# A minibinder against the carboxysome protein CcmL

The target is CcmL from Thermosynechococcus vestitus, the protein that caps the vertices of the carboxysome shell. The site is the edge of a β-strand and the largely hydrophobic surface beside it. A 70-residue minibinder pairs its third strand with that edge and lays its first helix across the adjoining surface.

Target sequence: MKIARVCGTVTSTQKEDTLTGVKFLVLQYLGEDGEFLPDYEVAADTVGAGQDEWVLVSRGSAARHIINGTDKPIDAAVVAIIDTVSRDNYLLYSKRTQY

Starting binder sequence: MKLVKPSVVRRIAADFVEVVREFFGISQSDPVILTIEREPARDGNLARYHLAVRAERGEEIKARMRVVLN

Predicted structure:
């Protein structure tokens, strides 16, 4: 499991995403202390995450349970939206302050 | 989307603890507090779980899962 931010969405030329209700997001992984890594992945959005929001990303059997049988070669799912990240009584990140 | 069982939520929460340790560089020997709070479904909205991991020095990440229970 890793922390990432939403960089964008995947636009499908087929309607299967609309029929299943599953959206796919382009994620950029974060490192220690929120460093943006040059590491990107496509994941299923099960929580309705928006652009620039920070999320928890799960892979493997837990992700497959959440994805529920998508045909795409995607093994990652967004399982939670991060609301706040705090250190030493100050906010490093807050969902409320993102626009 | 399929319902997420409470046992799956606890497994995700345990993994979340490890993510928070890595993010802040918290030693495995240092204590952290995991909090899981369930918000029930209402008005057509799905049930949600509120997760928080807090370390002794005030390192904290709060997150929210969206789940439907049977």
């Amino acid at each position: 499991m890793k922390i990432a931010r939403v960089c964008g969405t995947v636009t499908s030329t087929q309607k299967e995403d609309t029929l299943t209700g599953v959206k796919f997001l382009v994620l950029q992984y974060l490192g220690e202390d929120g460093e943006f890594l040059p590491d990107y992945e496509v994941a299923a959005d099960t929580v309705g995450a928006g652009q620039d929001e920070w999320v928890l990303v799960s892979r493997g059997s837990a992700a497959r349970h959440i994805i529920n049988g998508t045909d795409k070669p995607i093994d990652a799912a967004v399982v939670a939206i991060i609301d706040t990240v705090s250190r030493d009584n100050y906010l490093l990140y807050s969902k409320r302050t993102q626009y | 989307m399929k319902l997420v069982k409470p046992s799956v939520v606890r497994r995700i929460a345990a993994d979340f603890v490890e993510v928070v340790r890595e993010f802040f560089g918290i030693s495995q020997s240092d204590p952290v507090i995991l909090t899981i709070e369930r918000e029930p479904a209402r008005d057509g909205n799905l049930a949600r779980y509120h997760l928080a991991v807090r370390a002794e020095r005030g390192e904290e990440i709060k997150a929210r899962m969206r789940v439907v229970l049977n």

All structures and binding effects described here are computed, not measured. Each variant is compared with the reference, meaning the best design so far, and substitutions are always in the binder.

## The paired strand

The first variant is G58->L + R64->G. G58 only grazes target S86, R87 and D88. R64 makes a backbone hydrogen bond to target I81 and a salt bridge to D83, while lying near the like charge of K95. On this prediction, the pair would make binding far weaker. No reliable pose emerges, so there are no new contacts to read. Glycine removes the salt bridge and is a poor strand former, while leucine may crowd position 58, but the two effects cannot be separated.

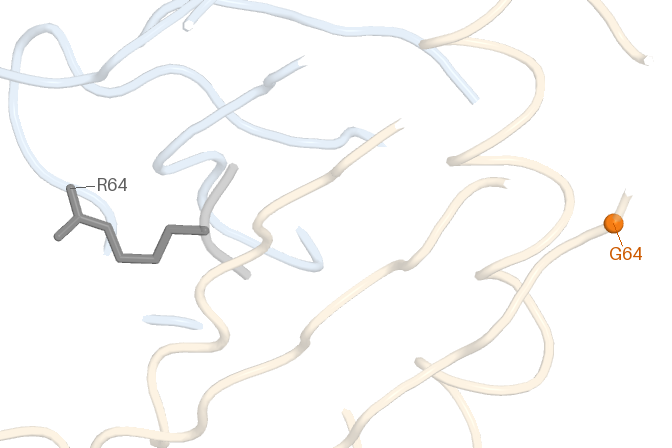
R64->G, with the old binder laid onto the new pose, the old side chain gray and the new residue orange; target residues, blue in close-ups, are too distant to be drawn. Only one of the repeated predictions is pictured each time, with dashes for its possible hydrogen bonds; the description keeps to bonds found in a majority of the models.

K62->R changes a residue whose backbone hydrogen-bonds to target D83 and T84. Predicted affinity shows no real departure from the reference, and lysine stays. Arginine makes the same bonds, probably because main-chain pairing cares little which long, basic side chain is attached. Small shifts elsewhere, including a hydrogen bond from binder R11 to target H65, bring no net gain.

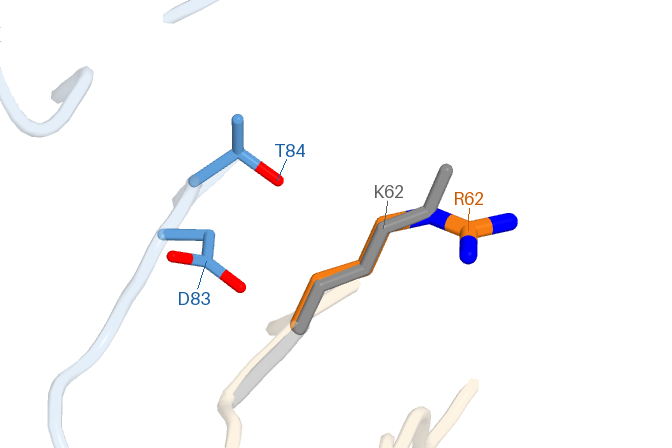
K62->R, shown with target D83 and T84.

K62->N + R66->I alters that same paired position together with R66, which brushes target V47. The combination presumably makes the binder far inferior to the reference, and the complex cannot be modelled with confidence. Asparagine has a low strand propensity and might disturb the pairing, although isoleucine could also contribute.

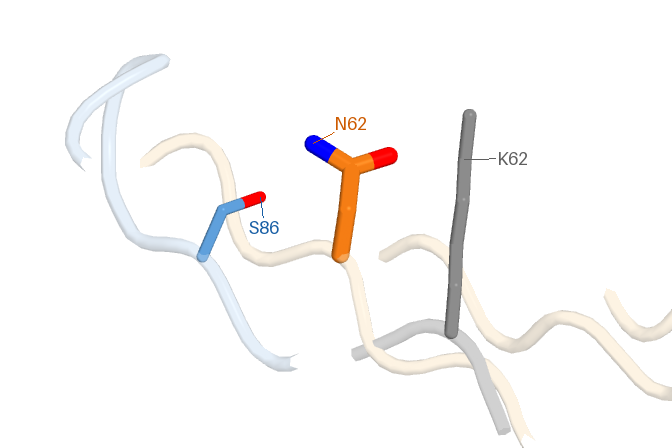
K62->N near target S86, with the old binder laid onto the new pose.

A63->R replaces a methyl group resting against target I82. The binder bearing it is predicted to stick far worse than the reference, and it has no dependable placement on the target. The likely trouble is that this side chain points into a hydrophobic part of the interface, with neither room nor solvation for arginine.

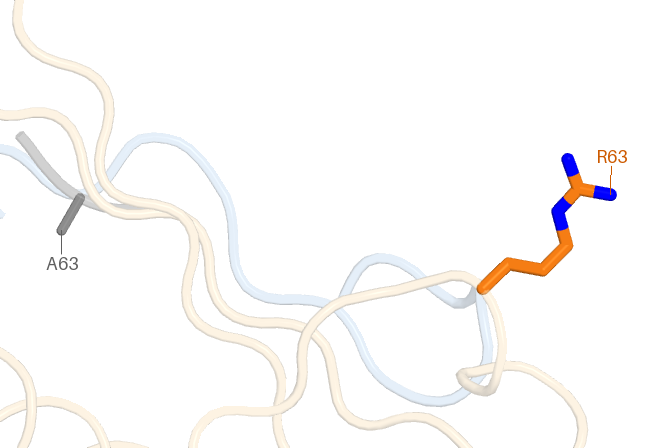
A63->R, with the old binder laid onto the new pose and no target residue close enough to be drawn.

V8->A + A63->V changes the same neighbour of target I82, along with V8, a helix residue with no steady target contact. With this pair, the modelled complex seems more tightly bound, and it becomes the reference. V63 reaches target L56 and A80 as well as I82, while A8 makes no persistent contact. Binder L3 also settles against target T46, and R66 against target V47. Valine suits a strand and plausibly fills space that alanine leaves empty, though neither substitution is tested alone.

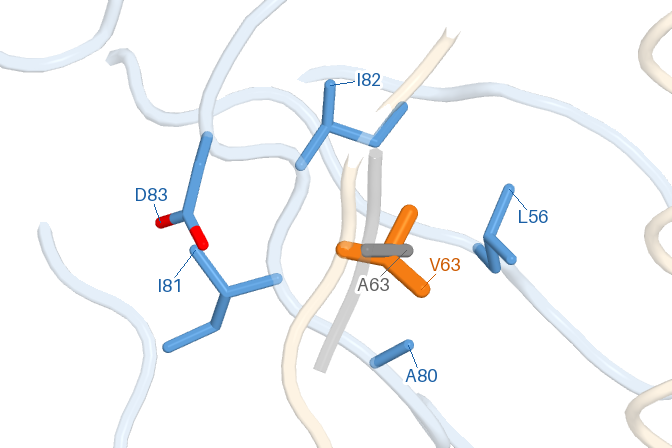
A63->V among target L56, A80, I81, I82 and D83.

K62->R + R66->L takes the backbone partner of target D83 and T84 together with the arginine now lying against target V47. The prediction is that binding would be essentially no different, so neither is kept. R62 preserves the pairing and L66 the contact with V47, suggesting that leucine can stand in for the aliphatic part of arginine.

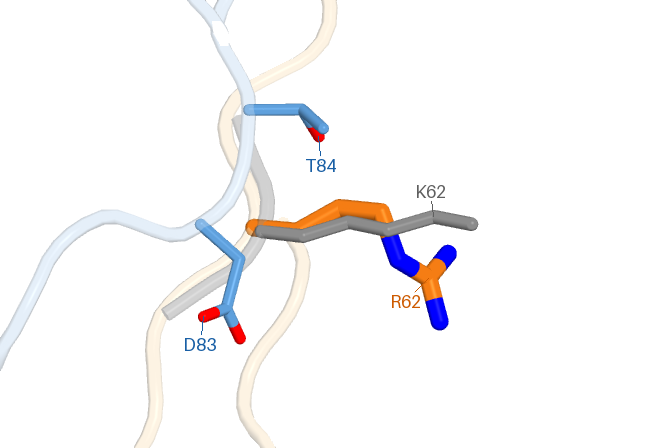
K62->R beside target D83 and T84.

## The helix and the flanks of the interface

V19->Y changes a helix residue nestled against target M1 and I3. Computed affinity declines steeply from the reference, and no trustworthy pose is found. The helix probably sits too close to the target here to accommodate a phenol ring.

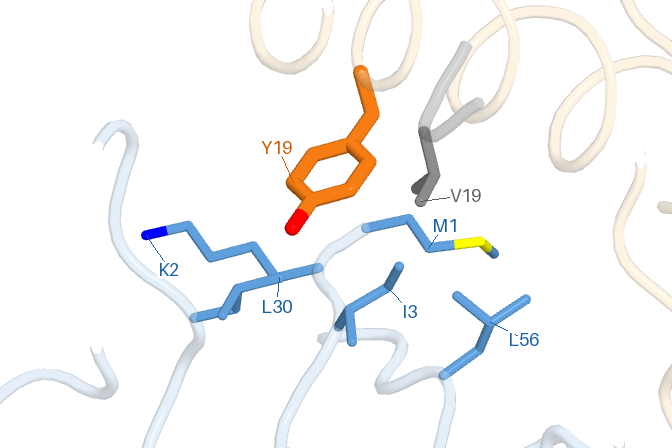
V19->Y, with target M1, K2, I3, L30 and L56.

In K5->Y + R66->Q, the lysine belongs to the binder's N-terminal loop and skims target N68, while the arginine rests on target V47. As modelled, the variant binds on par with the reference, which stays. Y5 finds no lasting partner, and Q66 makes only glancing contact with target T46 and V47. Binder F23 and F24 gain backbone hydrogen bonds to target D33 and R87, respectively, but G58 loses its bond to target D88, so the changes may offset one another.

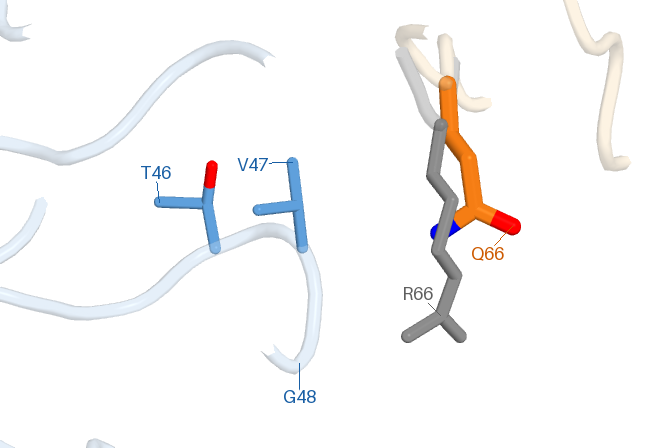
R66->Q alongside target T46, V47 and G48.

L3->Y + E22->R replaces a loop leucine lying against target T46 and a helix glutamate just within reach of target E32. This binder is expected to hold the target about as well as the reference and is not carried forward. Y3 hardly meets T46, while R22 hydrogen-bonds to the backbone of target M1. Such a bond at the rim competes with water and may be worth little.

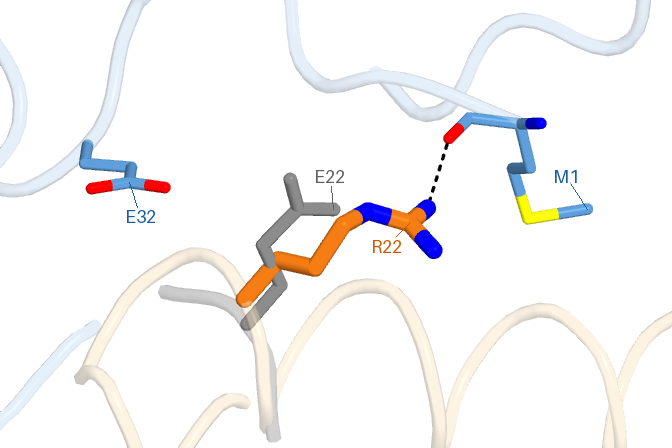
E22->R, shown with target M1 and E32.

K2->L + R66->P changes a lysine at the fringe of target I67 and N68, and again the arginine on target V47. The computed complex seems just as tightly bound, leaving the reference unchanged. L2 tucks among target V22, I67, T70 and I74, and binder L3 and K5 form backbone hydrogen bonds to target N68 and I66. P66 still meets V47, but binder M65 loses contact with target A80. Proline might cost the strand what the loop gains, though this pair alone cannot establish that.

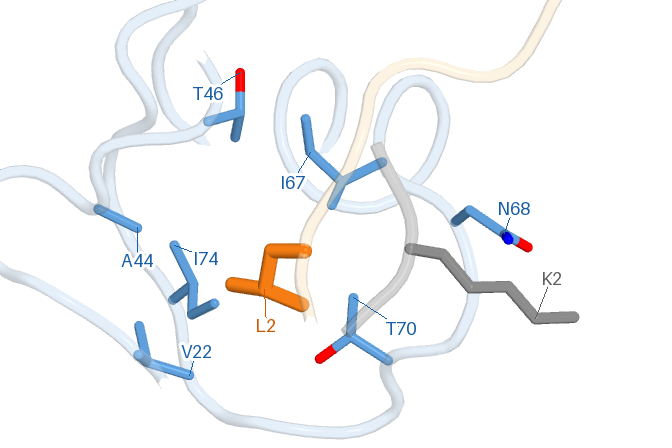
K2->L, with target residues including V22, I67, N68, T70 and I74.

I12->Y + R64->S involves both helix and strand. I12 lies against target M1 and V79, while R64 pairs with target I81, forms the D83 salt bridge and touches K95. By this calculation, binding would be weaker, and the pair is dropped. Y12 keeps the same neighbours, but the pose shifts and the backbone of S64 bonds to target D83 and T84 instead. Binder F16 loses target L56, and F23 loses target V85, despite new contacts nearby. Either the bulkier ring or the missing salt bridge could be responsible.

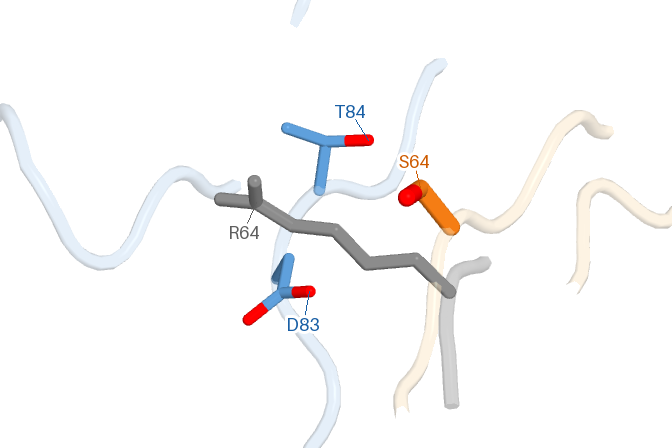
R64->S with target D83 and T84, the old binder laid onto the new pose.

## The loops and the N-terminal region

A41->L falls in a binder loop that has no sustained contact with the target. Predicted affinity improves over the reference, and the substitution is carried forward. L41 makes no steady contact either, and the only addition is a hydrogen bond from binder R66 to the backbone of target T46. The contacts do not really explain this result; an effect on the binder's own fold is possible.

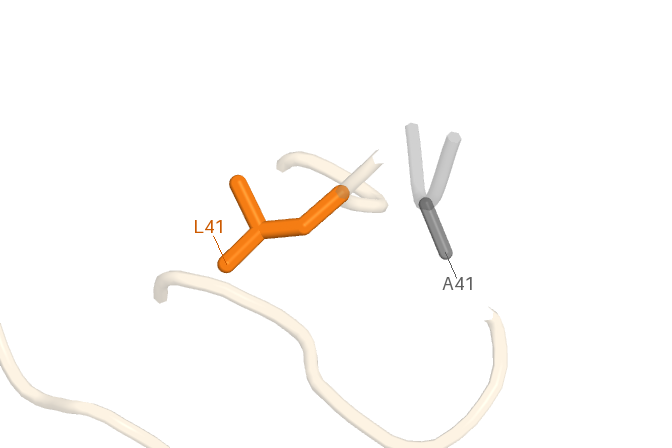
A41->L, with no target residue near enough to be drawn.

M1->Q + K62->R changes the binder's first residue, which in this reference touches target A77, and the strand residue paired with target D83 and T84. The model makes this binder slightly superior, and both substitutions enter the reference. Q1 lightly brushes target T20, G21, V22 and D45, while R62 keeps the backbone bonds. The earlier neutrality of K62->R hints at a role for glutamine, but the background differs and the contacts offer no clear cause.

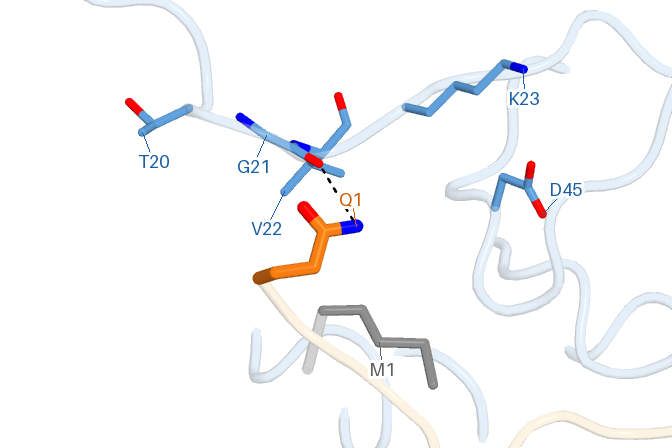
M1->Q near target T20, G21, V22, K23 and D45, with the old binder laid onto the new pose.

D15->W replaces a helix residue that leans on target M1. The binder carrying it is predicted to stick far less well than the reference, with no convincing bound arrangement. Position 15 is one turn from V19, and a large ring here may likewise keep the helix from seating.

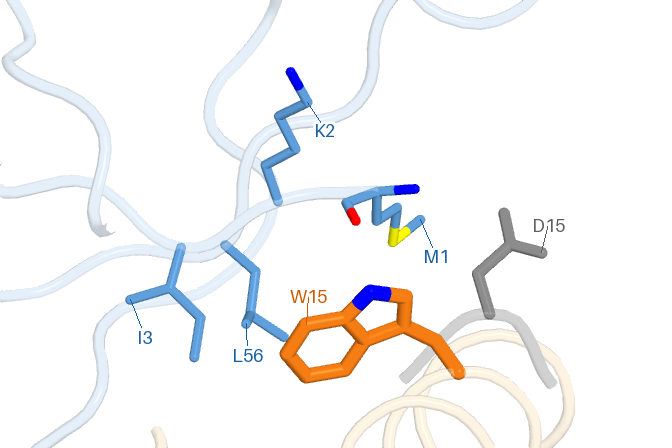
D15->W, with target M1, K2, I3 and L56.

K2->L + P6->K changes a lysine now touching target I67 and a proline at the start of the helix that has no regular target partner. With these, the predicted complex seems slightly more tightly bound, and both are kept. L2 sits among target V22, I67, G69, T70 and I74, and the backbone bonds from binder L3 and K5 to target N68 and I66 reappear. K6 makes no steady contact. Leucine plausibly anchors the loop, but similar contacts bring no net gain alongside R66->P, so the benefit may depend on the accompanying substitution or the background.

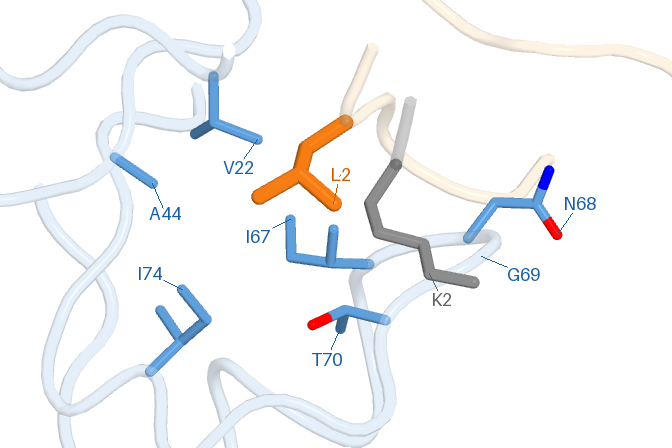
K2->L among target V22, A44, I67, N68, G69, T70 and I74.

## The interface as a whole

The best design of the series carries M1->Q + K2->L + P6->K + V8->A + A41->L + K62->R + A63->V. It is predicted to bind far better than the start, and its interface is modelled with confidence.

Final binder sequence: QLLVKKSAVRRIAADFVEVVREFFGISQSDPVILTIEREPLRDGNLARYHLAVRAERGEEIRVRMRVVLN

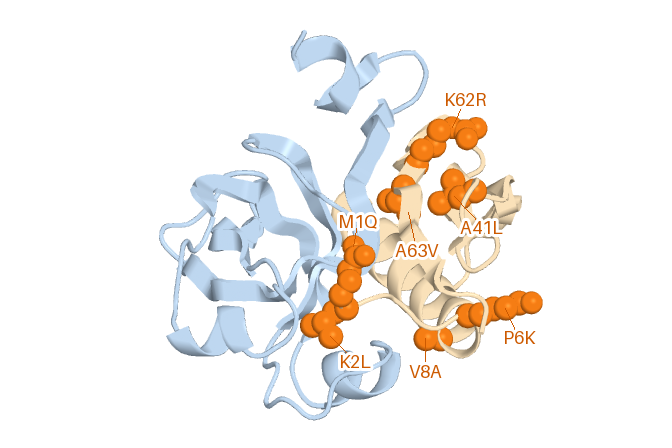
The whole final complex, with the target pale blue, the binder pale orange and the side chains that differ from the start as orange spheres.

The predictions favor a binder strand that pairs with the target from I81 to D88, through the backbones of positions 58, 60, 62 and 64. Between and beside these, I61, V63 and M65 supply hydrophobic contact. Position 63 suits a compact nonpolar residue such as valine, facing target L56, A80 and I82. Position 62 accepts lysine or arginine, and arginine is worth keeping at 64 opposite target D83, since both variants that replace it fare worse, albeit with a second substitution. Position 66 tolerates several chemistries.

On the helix, the favored face has I12, D15 and V19 fitting around target M1, F16 against target L56, and F23 and F24 around target V85. In the N-terminal loop, a leucine at position 2 can reach the patch around target V22, I67 and I74, with at most a modest predicted benefit. The models argue most clearly against arginine at 63 and large aromatic rings at 15 or 19, and more tentatively against poor strand formers at 62 and 64.